# Designing a minibinder for a DUF1249 protein

The target is a DUF1249 domain-containing protein from Candidatus Competibacteraceae.

Target sequence, possibly a single domain: MDLYERNYMMMRCLVPVMPVTGFDGVSRMDGATDLHLRVSERFRFTSEVMLTYRFERDGEIVCEPDLRVRVYHDARLAEVMTAHPRHAPAFDLEGDAAGGRVCERWRVNRFLFKWLGYCLRQGHGFRPPPPGG

Starting binder: DEEEEEELAGLSPSERRKFRLNRISQSTLYEMMASAFYLYVNGLITDEQEDEMFEAMEAFLRLMKRLLSQ

All structures here, and all verdicts on whether a change helps, harms or preserves binding, are computed rather than measured.

## Round 1: Asp47Ser

What happens with Asp47Ser, in the binder's third helix?

Result: A large predicted loss. Asp47 lies against target Trp106 and Arg110, holding the arginine through a salt bridge and a backbone hydrogen bond. With serine, no reliable binding arrangement emerges, plausibly because a short, neutral side chain cannot replace the charge pairing. The starting design remains the current lead.

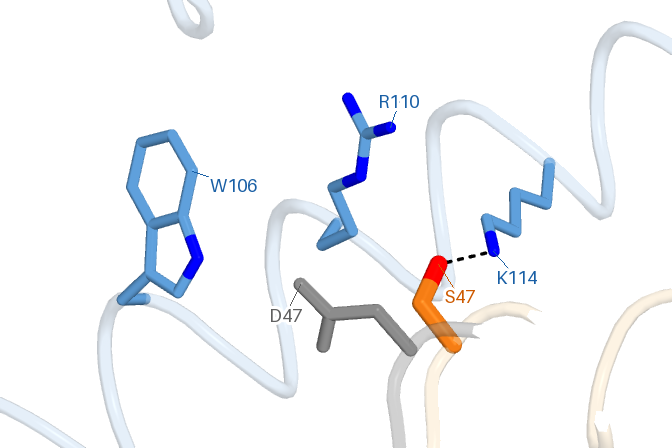
Asp47Ser, with the old side chain in gray, the new one in orange, and target Trp106, Arg110 and Lys114 in blue. The close-ups each come from a single predicted structure, whose polar contacts are dashed; the text follows the consensus of the predictions, so the two can differ.

## Round 2: Leu29Met and Phe37Tyr

How does the binder fare with Leu29Met and Phe37Tyr in its second helix?

Result: It underperforms badly in silico, and both changes are dropped. Leu29 only grazes the target, whereas Phe37 nestles among target Glu64, Pro65, Leu67, Pro85 and Phe111. The variant cannot be placed with confidence. Burying tyrosine's hydroxyl in this largely nonpolar pocket may be costly, although neither change is tested alone.

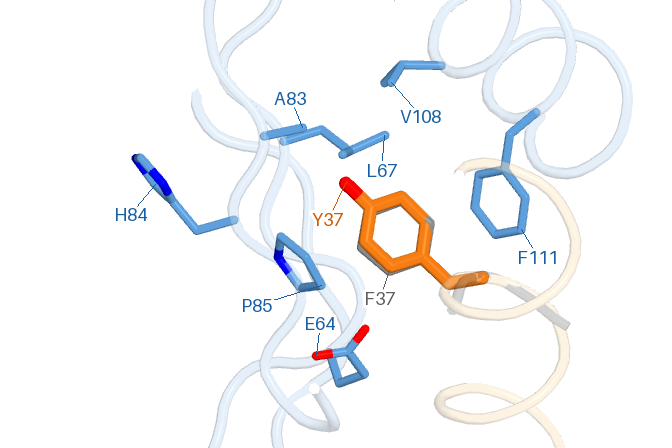
Phe37Tyr among target residues including Leu67, Pro85 and Phe111.

## Round 3: Asp47Pro and Phe54Leu

What do Asp47Pro and Phe54Leu do together in the third helix?

Result: The modelled interface deteriorates sharply, so the current lead stands. Proline removes the charge that pairs with target Arg110 and constrains the backbone. Leucine replaces a ring that rests on target Phe111, Lys114, Trp115 and Tyr118. No dependable complex is predicted, and either change could contribute.

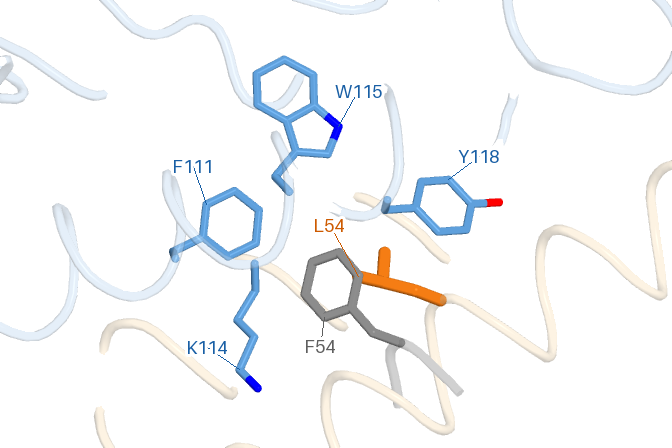
Phe54Leu beside target Phe111, Lys114, Trp115 and Tyr118.

## Round 4: Leu61Lys

What follows from Leu61Lys, farther along the third helix?

Result: A large predicted loss rules it out. Leu61 contacts target Tyr118 and Gln122, while the lysine variant has no convincing placement. A positive charge probably suits this site poorly, since partly burying it means giving up favorable interactions with water.

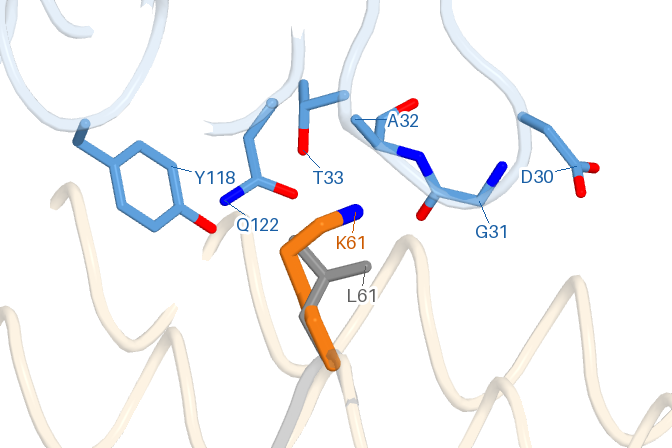
Leu61Lys, laid onto the earlier design's pose, near target Gly31, Ala32, Tyr118 and Gln122.

## Round 5: Phe54Leu

How does Phe54Leu behave on its own?

Result: It underperforms in silico and is set aside. Leucine keeps contact with target Tyr118 but loses Phe111, Lys114 and Trp115, suggesting that a broad ring is needed to span this patch. The setback is milder than in round 3, which implies that Asp47Pro adds harm of its own there.

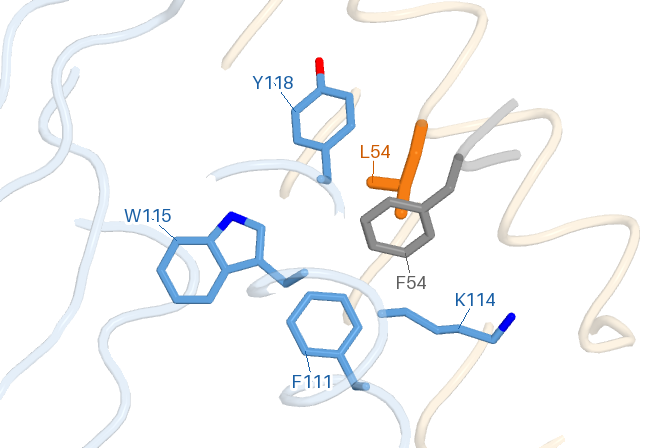
Phe54Leu with target Phe111, Lys114, Trp115 and Tyr118.

## Round 6: Tyr38Phe and Asp47Glu

What comes of pairing Tyr38Phe in the second helix with Asp47Glu in the third?

Result: The modelled interface deteriorates, and neither is kept. Phe38 retains contact with target Ala88 and adds Pro85. Glu47 preserves the salt bridge to target Arg110 but loses the backbone hydrogen bond and the contact with Trp106. Side-chain length may matter alongside charge here, though Tyr38Phe could share the blame.

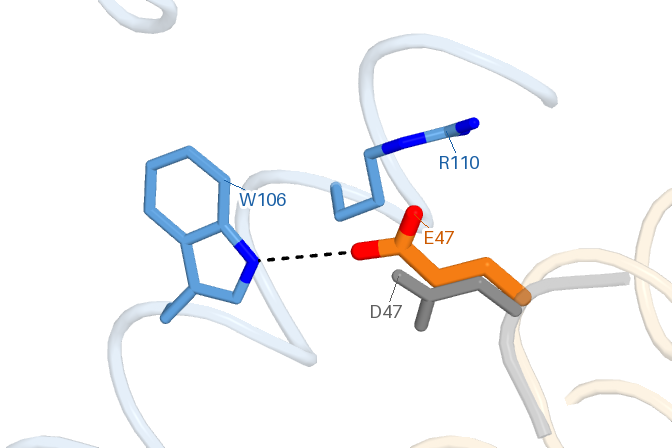
Asp47Glu beside target Trp106 and Arg110.

## Round 7: Tyr38Asn and Val41Ala

What is the effect of Tyr38Asn and Val41Ala, both in the second helix?

Result: A predicted gain makes this variant the current lead. Where Tyr38 leans on target Ala88, Asn38 hydrogen-bonds to the backbone of target Arg86. Ala41 touches target Pro85, giving up valine's contacts with Phe91, Arg107 and Val108. Binder Leu29 also settles against target Thr33, Tyr53 and Phe55. A small amide seems well suited to a loop's exposed backbone, but the gain belongs to the pair.

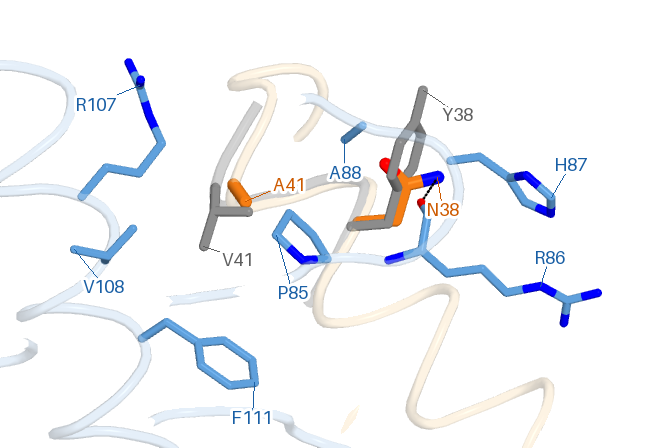
Tyr38Asn and Val41Ala near target Pro85, Arg86, Ala88, Arg107 and Val108.

## Round 8: Glu3Lys

How does the charge reversal Glu3Lys, in the first helix, play out?

Result: Predicted binding is about the same, and Glu3 stays. The glutamate sits near the similarly charged target Glu56, while lysine finds no lasting partner. Any repulsion relieved appears too weak to matter.

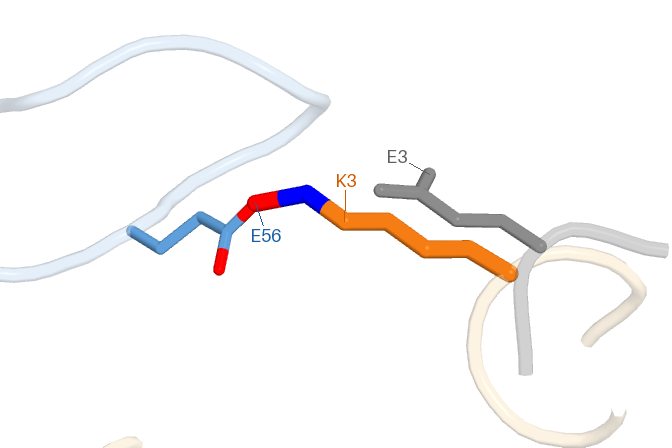
Glu3Lys shown with target Glu56.

## Round 9: Asp51Gly and Glu58Arg

What happens when the third helix takes Asp51Gly and Glu58Arg?

Result: The variant falls far behind the current lead in silico. Gly51 loses the salt bridge to target Lys114. Glu58 rests on target Tyr118 and pairs with Arg121, whereas Arg58 brings a positive charge close to that arginine. Poorer charge matching is a likely cause, and glycine may also loosen the helix, but the effects cannot be separated.

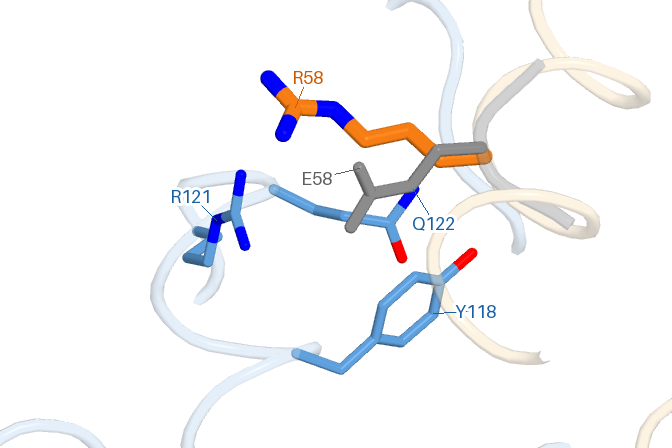
Glu58Arg near target Tyr118, Arg121 and Gln122.

## Round 10: Gly43Leu

What does Gly43Leu do in the loop between the second and third helices?

Result: It brings a predicted loss, so glycine stays. Gly43 only brushes target Arg107, while leucine presses against both Cys103 and Arg107. Elsewhere, binder Ser27 loses a hydrogen bond to target Arg57, and binder Leu29 leaves target Thr33 and Tyr53. The turn may need glycine's flexibility to position the helices.

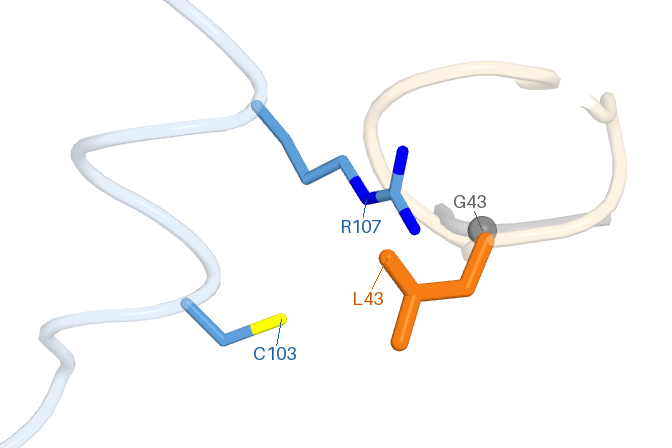
Gly43Leu beside target Cys103 and Arg107.

## Round 11: Met33Lys and Glu58Arg

How does Met33Lys, in the second helix, fare alongside Glu58Arg?

Result: The predicted loss is large, and both are discarded. Met33 sits among target Tyr53, Glu64, Pro65 and Trp115, and the variant yields no trustworthy complex. Lysine would put a charge into a mostly hydrophobic patch, while Arg58 forfeits the salt bridge to target Arg121. Either could be responsible.

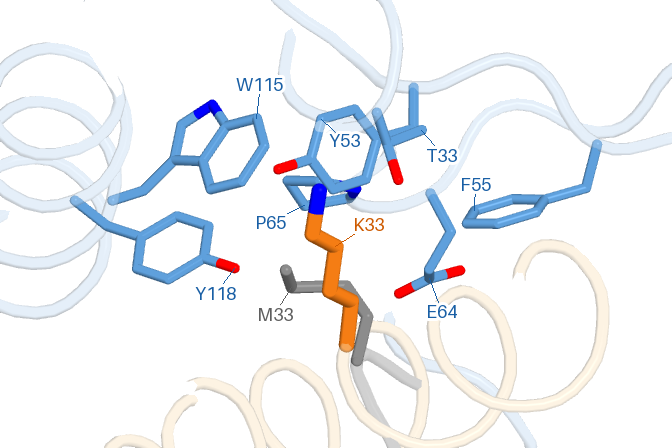
Met33Lys, laid onto the earlier design's pose, near target Tyr53, Glu64, Pro65 and Trp115.

## Round 12: Leu61Tyr

What follows from Leu61Tyr in the third helix?

Result: It outperforms in silico and becomes the current lead. Leu61 now only skims the target. Tyrosine lies against target Gly31, Ala32 and Gln122 and hydrogen-bonds to the backbone of Asp30. Its longer reach appears to bridge the target's loop and helix. Binder Asp47 and Glu50 also regain interactions with target Arg110.

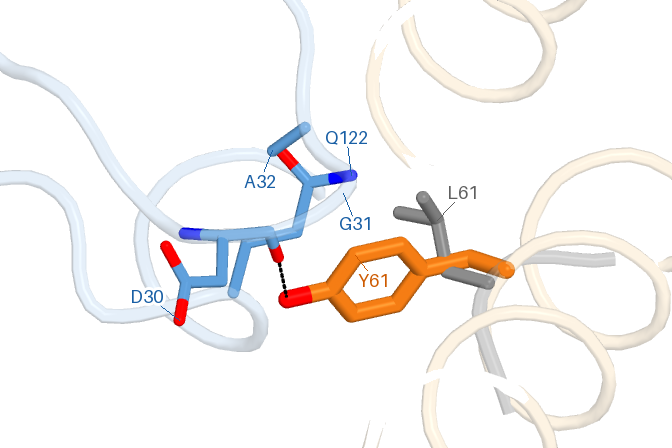
Leu61Tyr, with the old binder laid onto the new pose, near target Asp30, Gly31, Ala32 and Gln122.

## Round 13: Ala34Leu and Ala41Val

What comes of enlarging second-helix side chains through Ala34Leu and Ala41Val?

Result: The modelled interface improves, and both join the current lead. Leu34 makes fuller contact with target Glu64 than alanine does. The restored Val41 keeps target Pro85, adds Val108 and Phe111, and bonds through its own backbone to Arg107. Better filling of space may explain the joint gain, and valine's return hints that alanine is not essential to round 7's advance.

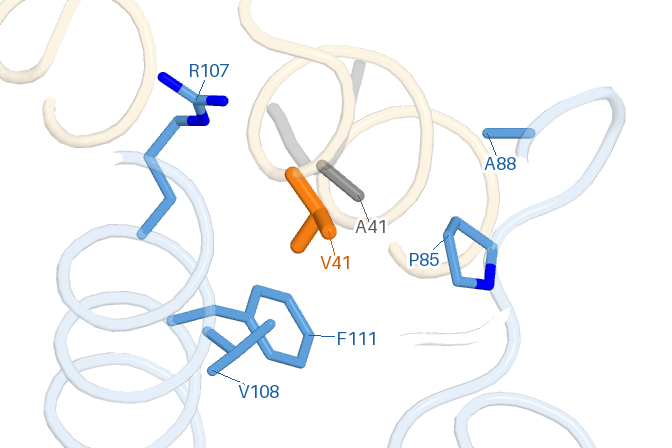
Ala41Val among target Pro85, Ala88, Arg107, Val108 and Phe111.

## Round 14: Ala36Glu and Tyr61Leu

What is the effect of Ala36Glu in the second helix, together with the reversion Tyr61Leu?

Result: The modelled interface deteriorates steeply, and the current lead holds. Position 36 has only marginal contact with target Phe111, before and after. Leu61 loses tyrosine's close fit against target Gly31, Ala32 and Gln122, and binder Asn22 and Ser25 lose their hydrogen bonds to Gly31. This agrees with round 12, though the added charge may also hurt.

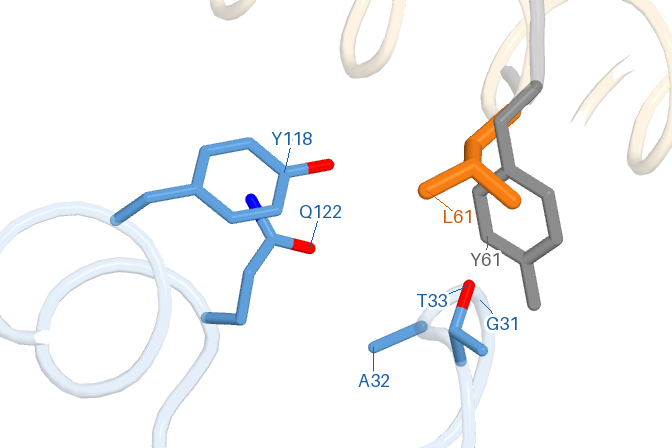
Tyr61Leu, with the old binder laid onto the new pose, near target Gly31, Ala32, Tyr118 and Gln122.

## Round 15: Gln26Gly

How does the binder respond to Gln26Gly in its second helix?

Result: Predicted binding hardly moves, and the current lead keeps Gln26. Glycine gives up packing against target Gly31 and Ala32, along with a hydrogen bond to the Ala32 backbone. Its own backbone still bonds to target Thr33, so the side chain appears dispensable.

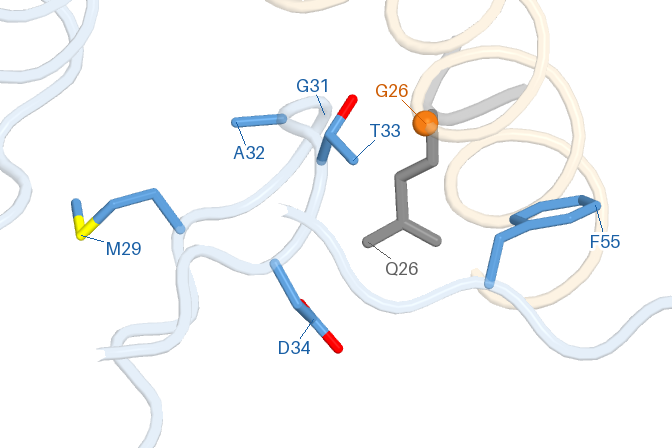
Gln26Gly near target Gly31, Ala32 and Thr33.

## Round 16: Asp51Gly and Glu58Asp

What happens when Asp51Gly is paired with Glu58Asp?

Result: The pair underperforms in silico and is not retained. Gly51 loses salt bridges to target Arg110 and Lys114. The binder shifts, and Asp58 trades the pairing with target Arg121 for contacts with Ala32, Thr33 and Tyr118, including hydrogen bonds. These apparently fail to offset what is lost, though neither change is isolated.

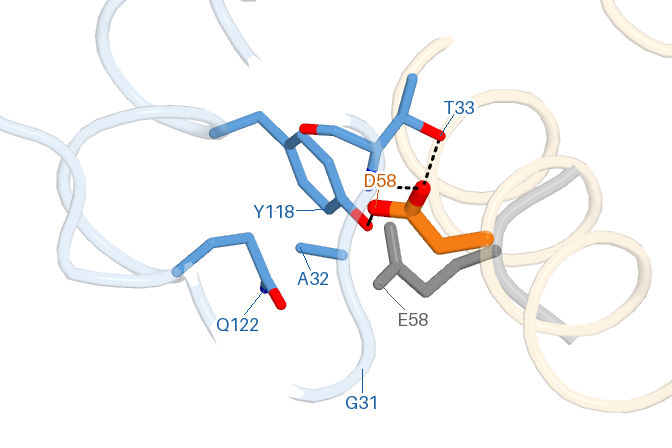
Glu58Asp, with the old binder laid onto the new pose, near target Ala32, Thr33 and Tyr118.

## Round 17: Met33Ala

What does Met33Ala do in the second helix?

Result: It roughly ties in silico, so Met33 stays. Methionine touches target Tyr53, Pro65, Phe111, Trp115 and Tyr118, while alanine reaches only Tyr53. The contacts do not explain why so much packing can be spared.

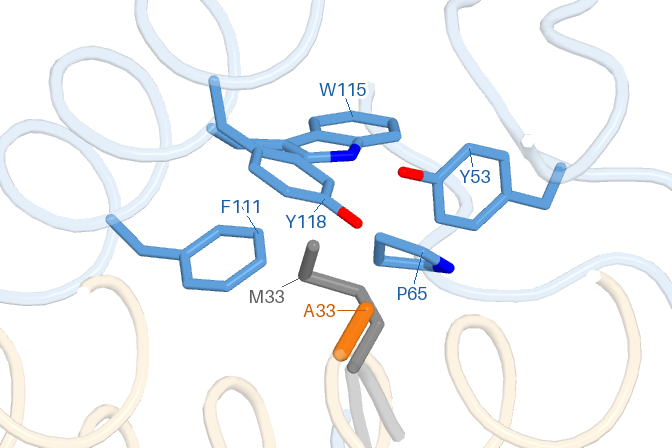
Met33Ala with target Tyr53, Pro65, Phe111, Trp115 and Tyr118.

## Round 18: Phe37Gln

How does Phe37Gln, a helical turn farther on, play out?

Result: The predicted loss is large, and Phe37 is retained. Glutamine still meets target Pro65 and Phe111 but loses Glu64, Leu67, His84 and Pro85. Neighboring binder Asn38 also loses its hydrogen bonds to target Glu64 and Arg86. Together with round 2, this suggests a pocket suited to a nonpolar ring.

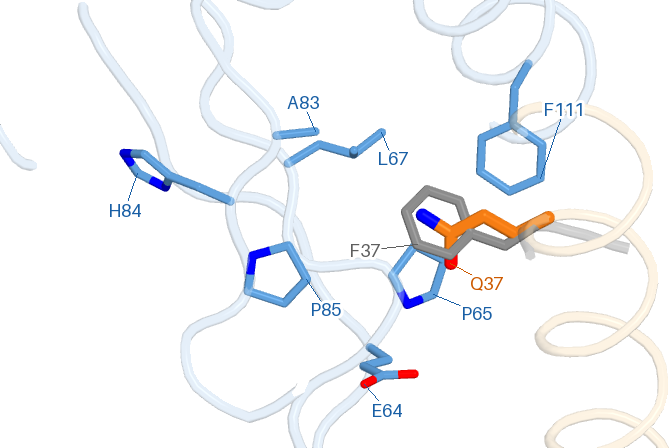
Phe37Gln among target Glu64, Pro65, Leu67, His84, Pro85 and Phe111.

## The final design

The overall best design comes from round 13 and far outperforms the start in silico, with a confidently predicted interface. It carries Ala34Leu, Tyr38Asn and Leu61Tyr, with position 41 back at valine.

Final binder: DEEEEEELAGLSPSERRKFRLNRISQSTLYEMMLSAFNLYVNGLITDEQEDEMFEAMEAFYRLMKRLLSQ

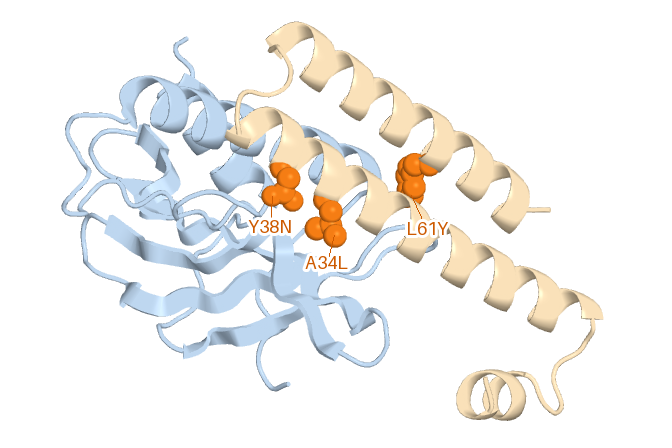
The final complex, with the target in pale blue, the binder in pale orange, and side chains that differ from the start as orange spheres.

## What this target wants from a binder

The predictions favor an aromatic core, with binder Phe37 in the pocket around target Leu67, Pro85 and Phe111, and binder Phe54 across the target helix bearing Trp115 and Tyr118. They also favor tyrosine at binder position 61, reaching the target's Gly31 loop. Nonpolar Leu34 and Val41 and hydrogen-bonding Asn38 suit the binder's second helix, although their support comes from paired changes.

Along the third helix, the models prefer acids facing the target's positive charges: binder Asp47 at target Arg110, Asp51 at Arg110 and Lys114, and Glu58 at Arg121. The evidence is most direct for Asp47.

On the binder, the predictions argue against polar groups at 37, leucine at 43 or 54, lysine at 61, and removing or reversing those acidic charges. Gln26 and Met33 can each shrink with little predicted effect, so a residue that touches the target is not necessarily one that carries the interface.